The binder, an antibody Fv, covers a stretch of helix rich in arginine, along with neighbouring loops, on an antitoxin VbhA domain-containing protein from Pseudomonadaceae. All structures and effects on binding described here are computed, not measured.

Target: MTGTQVRQQLLEAEARTWLRKGYTSPERIEELREFIGKKRGSAAVEQLVEEMRRQWGRRRDWLTPGGDGA

Starting design: VH: EVKLEESGGGLVQPGGSMKLSCVASGITFSDSAMSWVRQSPEKGLEWVAEILKKSMGYATHYAASVKGRFTISRDDSKSSVYLQMNNLRPEDTGIYYCTTDSKPSGAMEYWGQGTSLTVSS VL: DIVLTQSPASLAVSLGQRATISCRASESASGNIFLEMNWFQQRPGQPPKLLIYAVSSLNSGVPARFSGSGSGTDFSLNIHPMEEDDTAMYFCQQDRDDVWTFGGGTKLEIK

Structure prediction before any mutation:
């Protein structure tokens, strides 16, 4: 596994973590932009948000239904 | 080449039952979520049901209009997805397509040719 | 419930001109900002064919004269220049709340 593959896997996992926490609304994403932007800069936060968009579109591959029983 | 082939449609009376089948090739079926979509002149395209892959527990979701009457299932060893339809109504009439997504946005990239269901007296 | 409203229902466009088809989601984007629009073409007697996914990404083999745009609740499909083979039905589609919703369709033909 290359260094680029490791960094991409970490980005995907981070994106999924924020999505599991319910970070999908404008207000929640603004909170994320402020938090991550202050720590890692605007380029990093936009990379993360764009990965969250990709992972949301693929959520049937990884997102278990949260508390919704059959 | 990806190929989805539906079968099992036909004419059925209201209140009757029908089971549709779809066989897939050219994809890694066990890694794919599968769906049924129907089409009629009156209602256009309507998503009916989905079934997720094994690693997602084969979770199912249904459109409100069919919930409790239709059951989606799959057999990964046969690369097949099924739709058991019970208590059929005239508004269930249409062409039934099986579909799968392979794009990040949940877009249904691959479609079969469809199988026709007519619910009429 | 999500409703996708396409407009117009029918459109006639001269060869070489621009065709624009709109799709509006019934609810504001106050919930999820990651919702994206997909577009399909359907010729008579055929299943739908994916044209555009994720708002603006062309599916493999789709000519560059097709393009998509939009955000929030308002999305568009553009065809420029219009060609004879573009006569078909066009549908928008969105995946929201674990349901798939399609627009009612737009019939596009040569004027």
């Amino acid at each position: 596994m290359t260094g680029t593959q490791v960094r991409q896997q970490l980005l995907e996992a981070e994106a999924r973590t924020w999505l599991r926490k319910g970070y999908t609304s404008p207000e929640r994403i603004e909170e994320l932009r402020e938090f991550i932007g202050k720590k890692r800069g605007s380029a990093a936060v936009e990379q993360l948000v764009e990965e969250m968009r990709r992972q949301w579109g693929r959520r049937r591959d990884w997102l278990t239904p949260g508390g919704d029983g059959a | 080449e990806v190929k989805l082939e539906e079968s099992g449609g036909g004419l059925v009376q209201p209140g009757g039952s029908m089971k549709l089948s779809c066989v897939a090739s050219g994809i890694t079926f066990s890694d794919s979520a599968m769906s049924w979509v129907r089409q009629s002149p009156e209602k256009g395209l309507e998503w009916v049901a989905e079934i997720l892959k094994k690693s997602m527990g084969y979770a199912t979701h249904y459109a409100a209009s069919v919930k409790g009457r239709f059951t989606i299932s799959r057999d990964d060893s046969k690369s097949s997805v099924y739709l058991q339809m019970n208590n059929l109504r005239p508004e269930d009439t249409g062409i039934y397509y099986c579909t799968t997504d392979s794009k990040p946005s949940g877009a249904m990239e691959y479609w079969g040719q469809g199988t026709s269901l007519t619910v009429s007296s | 419930d999500i409703v996708l409203t396409q407009s117009p229902a029918s459109l006639a466009v001269s060869l070489g001109q621009r065709a624009t088809i709109s799709c509006r989601a019934s609810e504001s984007a106050s919930g999820n900002i990651f919702l994206e629009m997909n577009w399909f073409q359907q010729r008579p007697g055929q299943p739908p064919k994916l044209l555009i996914y994720a708002v603006s990404s062309l599916n493999s083999g789709v000519p560059a004269r097709f393009s998509g745009s939009g955000s929030g609740t308002d999305f568009s499909l553009n065809i420029h220049p219009m060609e004879e083979d573009d006569t078909a039905m066009y549908f928008c589609q969105q995946d929201r709340d674990d349901v798939w919703t399609f627009g009612g369709g737009t019939k596009l033909e040569i004027k």

Numbering runs sequentially along each chain. Binder residues are marked heavy or light, and unmarked residues belong to the target.

How does a variant with light Phe34 to His, Leu35 to Tyr and Asp97 to Trp fare against the starting design?

Prediction: It fares far worse. Light Phe34, in CDR-L1, sits among Leu19, Thr24, Ile29, Val49, Met52, Arg53 and Trp56, while the other two positions contribute little contact. The variant has no reliable modelled pose, but a smaller, polar histidine plausibly suits this largely hydrophobic pocket poorly.

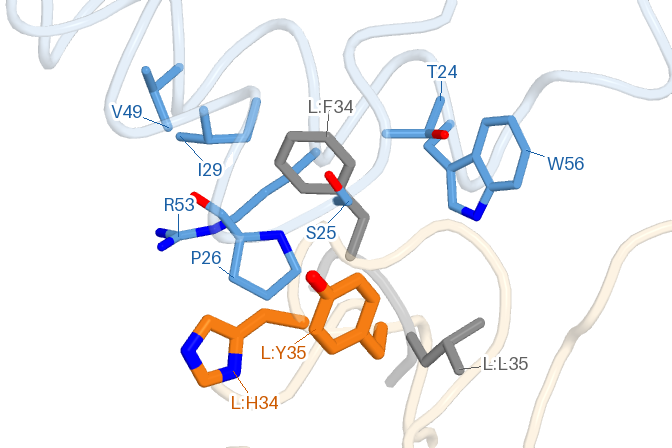
Light Phe34 to His and Leu35 to Tyr near Thr24, Ile29 and Trp56, with old side chains gray, new ones orange and target residues blue. The close-ups each come from a single predicted structure, whose polar contacts are dashed; a bond that most other predictions lack is treated as absent in the text.

If the starting design acquires heavy Pro104 to Tyr, heavy Ser105 to His and light Ile33 to Val, which way would binding move?

Prediction: Upward, most likely, and all three are kept. The old CDR-H3 residues only graze the target, whereas heavy Tyr104 packs against Arg54 and hydrogen-bonds to it. An aromatic ring with a hydroxyl suits arginine, which may explain the gain. Heavy His105 makes only faint contact, and light Val33 gives up Ile29 but keeps the backbone bond to Thr24.

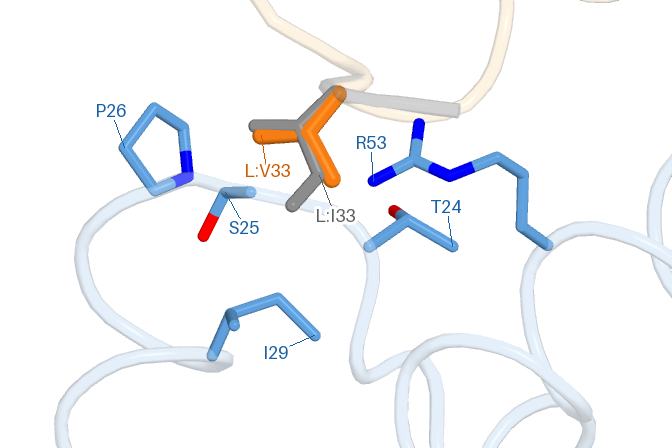
Light Ile33 to Val, with Thr24, Pro26, Ile29 and Arg53.

How is the favourability of binding affected by heavy Ala33 to Leu, heavy Met56 to Arg and light Glu36 to Gln?

Prediction: It goes up, and these substitutions carry forward. Heavy Leu33 reaches Arg60, where alanine had no steady contact. In CDR-H2, heavy Arg56 adds hydrogen bonds to the backbone of Arg60 and Leu63, which methionine's side chain cannot offer. Light Gln36 turns a glancing contact with Arg53 into a bond to its backbone, and packs against Gly57. Any of the three could contribute.

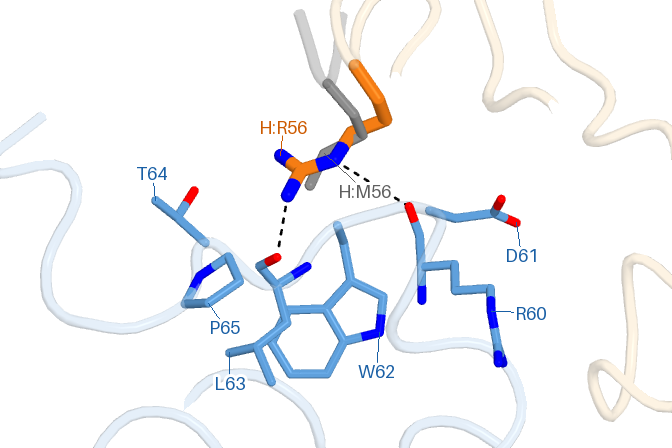
Heavy Met56 to Arg beside the target stretch from Arg60 to Pro65.

How does heavy Gly106 to Ser, with light Asp95 to Asn and Asp98 to Phe, compare with the best design so far?

Prediction: It does far worse. Light Asp95, in CDR-L3, forms salt bridges with Arg59 and Arg60, while neutral asparagine manages only a hydrogen bond to Arg60. Heavy Ser106 now rests on Gly57 and light Phe98 on Arg60, but that apparently cannot repay the lost charge pairing.

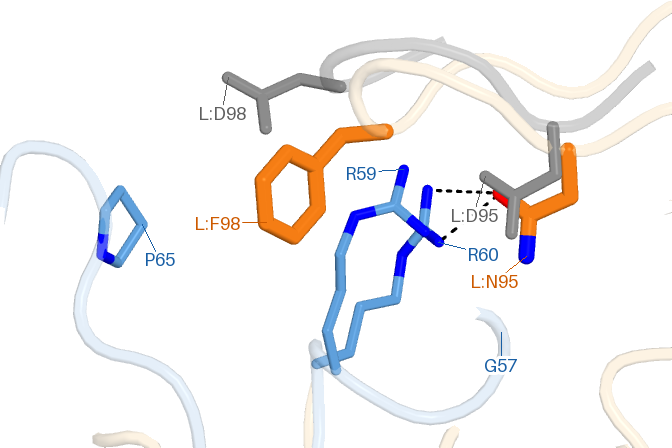
Light Asp95 to Asn and Asp98 to Phe, with Arg59 and Arg60.

Where would binding go with heavy Leu33 to Ser, heavy Ser102 to Leu and light Gly31 to Met?

Prediction: Downward, most likely. Heavy Ser33 loses leucine's packing against Arg60, probably because it is too short. Heavy Leu102 finds no steady partner, and light Met31 skims Thr24, Ser25 and Pro26 just as glycine did.

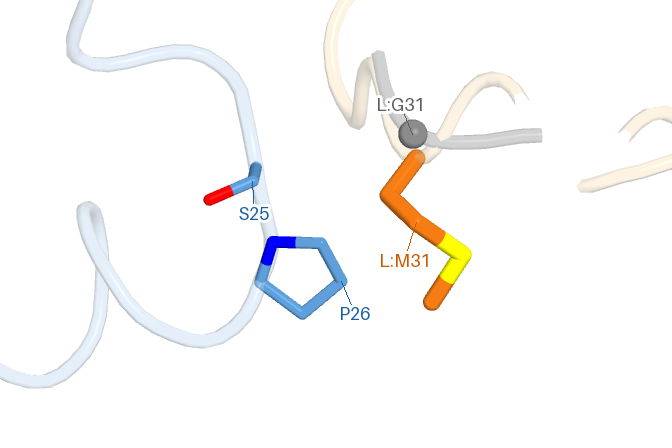
Light Gly31 to Met, with Ser25 and Pro26.

What do heavy Leu33 to Pro, heavy Ser102 to Asp and light Asp95 to Lys do to the favourability of binding?

Prediction: It falls sharply. No dependable pose emerges, so the new contacts are unknown. Light Lys95 would put a positive charge where an acid paired with Arg59 and Arg60, and heavy Pro33 removes the leucine lying against Arg60. Either could be costly.

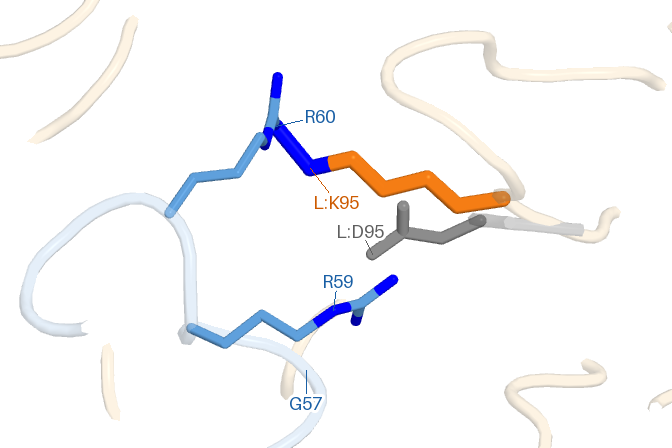
Light Asp95 to Lys, with Gly57, Arg59 and Arg60.

How does the variant with heavy Leu33 to Val, light Phe34 to Lys and light Asp95 to Ser fare?

Prediction: It fares worse. Light Lys34 keeps only Thr24 and Trp56 from the phenylalanine's pocket, a poor home for a charge. Light Ser95 loses both salt bridges, and the shorter heavy Val33 only brushes Arg60. With several contacts weakened together, no one substitution can take the blame.

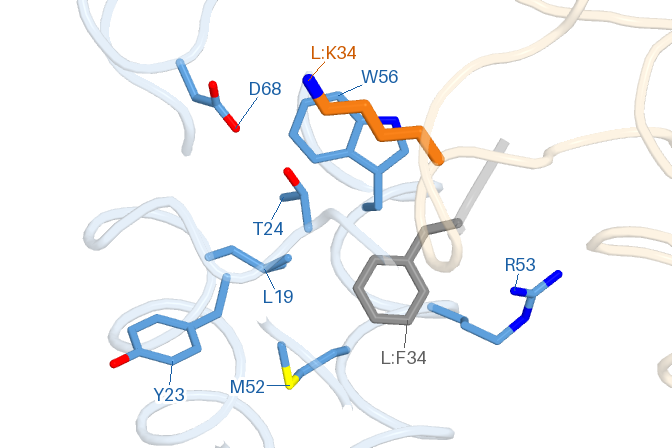
Light Phe34 to Lys, with Leu19, Thr24, Met52 and Trp56.

Suppose the best design so far takes on heavy Ser102 to Glu, light Asn32 to Leu and light Arg96 to Asp. Which way would binding move?

Prediction: Probably downward. Light Asn32 packs against Trp56, and leucine does not. Neither new acid finds a steady partner, although the residues they replace graze Arg58 and Arg59. Heavy Tyr104 also loses its hydrogen bond to Arg54. Adding negative charge near arginines does not appear to be enough.

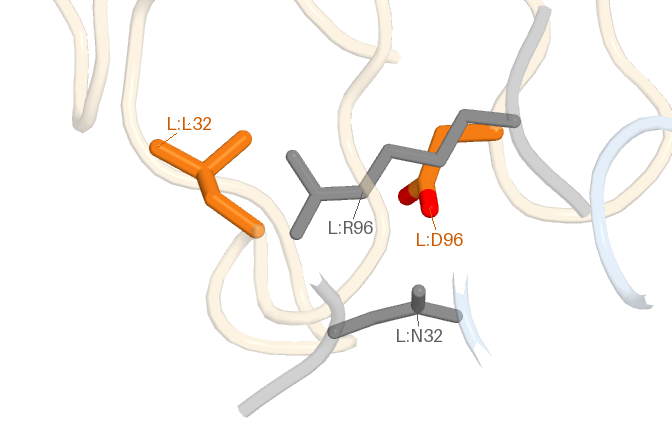
Light Asn32 to Leu and Arg96 to Asp, with the old binder laid onto the new pose and no target residue close enough to draw.

How is binding affected by heavy Asp101 to Asn, light Leu35 to Glu and light Asp98 to Asn?

Prediction: It becomes more favourable, and all three are retained. Heavy Asp101 lies close to Asp61, so neutralising it plausibly relieves repulsion, even though asparagine makes no steady contact. Light Glu35 stays off the target, and light Asn98 grazes Arg60 as the aspartate did. Nearby, light Gln36 gains packing against Trp56.

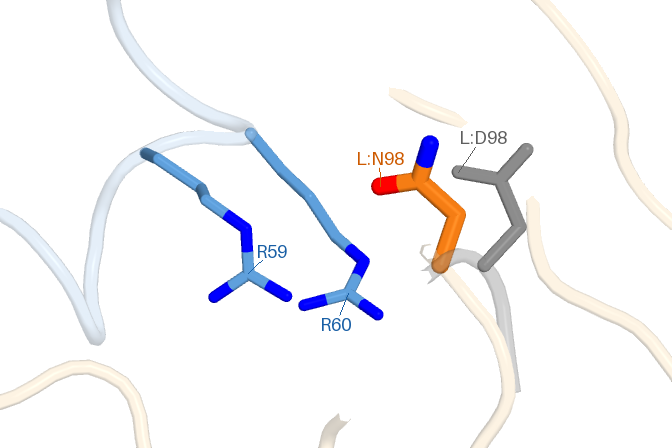
Light Asp98 to Asn, with Arg59 and Arg60.

How does heavy Arg56 to Phe, with heavy Lys103 to Leu and light Trp100 to Glu, measure up against the best design so far?

Prediction: It fares far worse. Heavy Phe56 lies along Asp61 to Thr64 but loses the hydrogen bond to the Leu63 backbone. Heavy Leu103 gives up a salt bridge with Asp61. Light Glu100 trades packing on Arg60 for a salt bridge, which seemingly does not cover these losses.

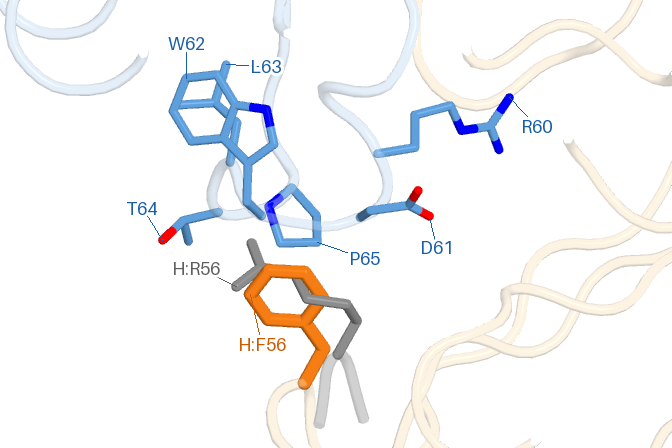
Heavy Arg56 to Phe, with Asp61, Trp62, Leu63 and Thr64.

In which direction would heavy Tyr104 to Thr, heavy His105 to Asn and light Gln36 to Glu send binding?

Prediction: Down, most likely. Heavy Thr104 loses tyrosine's packing and hydrogen bond with Arg54, although heavy Asn105 still rests on that residue as histidine did. Light Glu36 gains a salt bridge with Arg59 but leaves Trp56, Gly57 and the Arg53 backbone. Unlike glutamine, its charged side chain cannot donate a hydrogen bond.

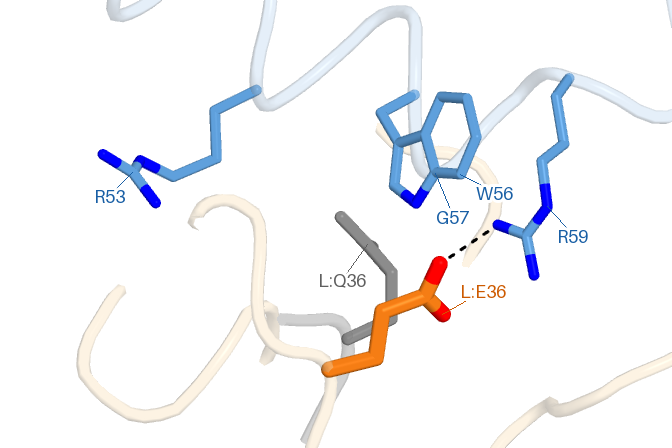
Light Gln36 to Glu, with Arg53, Trp56, Gly57 and Arg59.

What happens to the favourability of binding with heavy Leu52 to Asp, light Phe34 to Tyr and light Ala54 to Trp?

Prediction: It drops steeply. Heavy Asp52 loses leucine's packing against Arg60 and forms no salt bridge in return. Light Tyr34 stays in the pocket and bonds to the Val49 backbone, but lets go of Thr24. Light Trp54 extends from Arg53 to Arg54, while heavy Tyr104 and His105 loosen their hold there, perhaps through crowding.

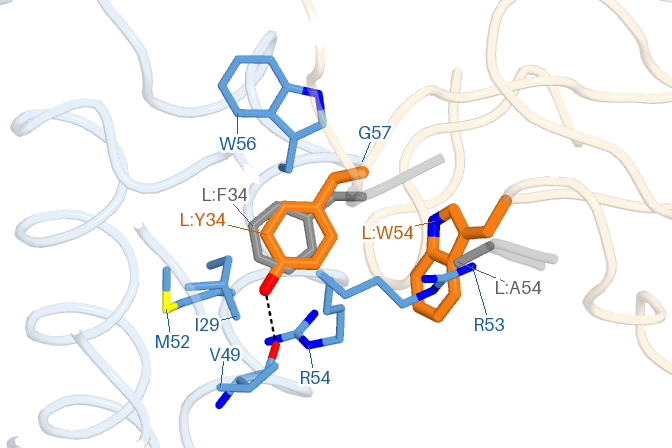
Light Phe34 to Tyr and Ala54 to Trp, with Val49, Arg53, Arg54 and Trp56.

How does a variant carrying heavy Arg56 to Trp, light Gln36 to Leu and light Tyr53 to Trp fare?

Prediction: It does worse. Heavy Trp56 spreads over Trp62 to Pro65 and bonds to the backbone of Arg60 instead of Leu63, but leaves Asp61. Light Leu36 keeps glutamine's packing without its bond to Arg53. In the framework, light Trp53 rests on Arg54 as tyrosine did. Extra hydrophobic surface seems a poor exchange for the polar contacts.

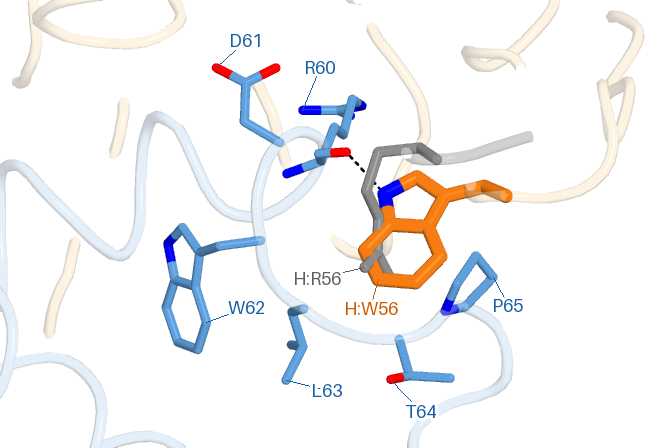
Heavy Arg56 to Trp beside the target stretch from Arg60 to Pro65.

With heavy Tyr104 to Lys, heavy Gly106 to Asn and light Phe34 to Tyr, where would binding head?

Prediction: Far downward, most likely. The pose is too uncertain for contacts to explain this. Heavy Lys104 would face Arg54 with a like charge, heavy Asn106 adds bulk beside Gly57 and Arg58, and light Tyr34 brings a hydroxyl into the hydrophobic pocket.

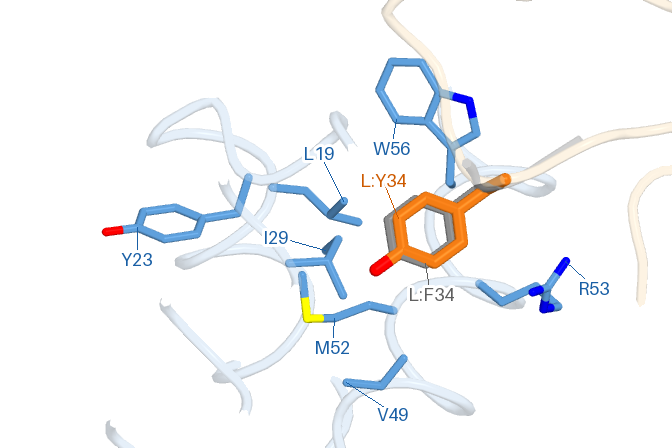
Light Phe34 to Tyr, with Leu19, Ile29, Met52 and Trp56.

How do heavy Gly106 to Lys, light Val33 to Glu and light Tyr53 to Ala affect binding?

Prediction: It becomes much less favourable. Light Ala53 loses the ring that lay against Arg54, and heavy His105 slips off that residue too. Heavy Lys106 finds no steady contact, and heavy Lys103 loses its salt bridge with Asp61. Light Glu33 preserves the backbone bond to Thr24, so the trouble may lie mainly with the other two substitutions.

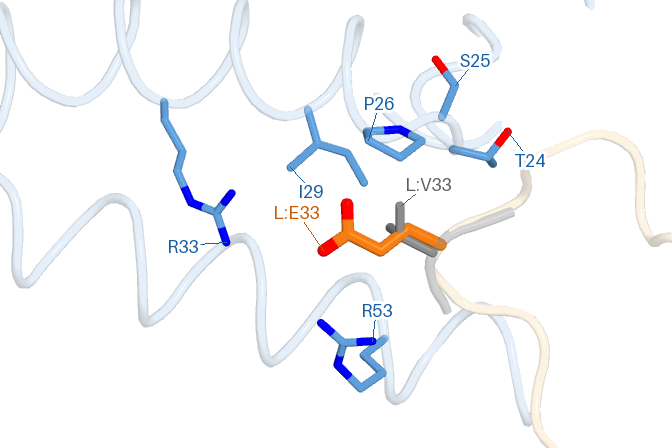
Light Val33 to Glu, with Thr24, Pro26, Ile29 and Arg53.

How does heavy Glu50 to Asp, with light Arg96 to Trp and Trp100 to Phe, compare with the best design so far?

Prediction: It fares about equally, and is not adopted. The shorter heavy Asp50 loses the salt bridge with Arg60, light Phe100 packs there as tryptophan did, and light Trp96 only skims Arg59. New hydrogen bonds elsewhere, including light Ser56 to Arg53, may offset the loss.

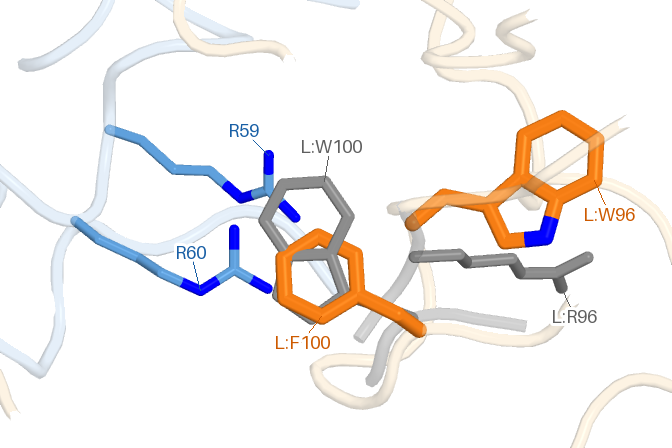
Light Trp100 to Phe and Arg96 to Trp, with Arg59 and Arg60.

The best design overall carries heavy Leu33, Arg56, Asn101, Tyr104 and His105, with light Val33, Glu35, Gln36 and Asn98. It is predicted to bind far better than the start, with a confidently modelled interface.

Final design: VH: EVKLEESGGGLVQPGGSMKLSCVASGITFSDSLMSWVRQSPEKGLEWVAEILKKSRGYATHYAASVKGRFTISRDDSKSSVYLQMNNLRPEDTGIYYCTTNSKYHGAMEYWGQGTSLTVSS VL: DIVLTQSPASLAVSLGQRATISCRASESASGNVFEQMNWFQQRPGQPPKLLIYAVSSLNSGVPARFSGSGSGTDFSLNIHPMEEDDTAMYFCQQDRDNVWTFGGGTKLEIK

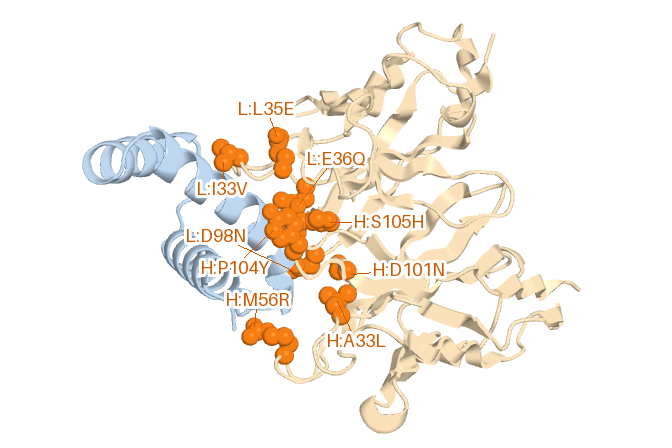
The final complex, target pale blue and binder pale orange, with side chains that differ from the start as orange spheres.

What does this target want from a binder?

Since substitutions came in groups, each preference is an inference. The predictions favor phenylalanine at light 34, in the pocket around Leu19, Ile29, Met52 and Trp56, and an acid at light 95 for Arg59 and Arg60. They also favor packing around those and other arginines: leucines at heavy 33 and 52 and an aromatic at light 100 for Arg60, and tyrosines at heavy 104 and light 53 for Arg54. Glutamine at light 36 and arginine at heavy 56 supply hydrogen bonds to the target's backbone, while Asp61 suits lysine at heavy 103 and a neutral heavy 101.

The predictions argue against polar or charged replacements at light 34, removing the charge at light 95, enlarging heavy Gly106, and trading close packing or hydrogen bonds for an acid simply because an arginine is near.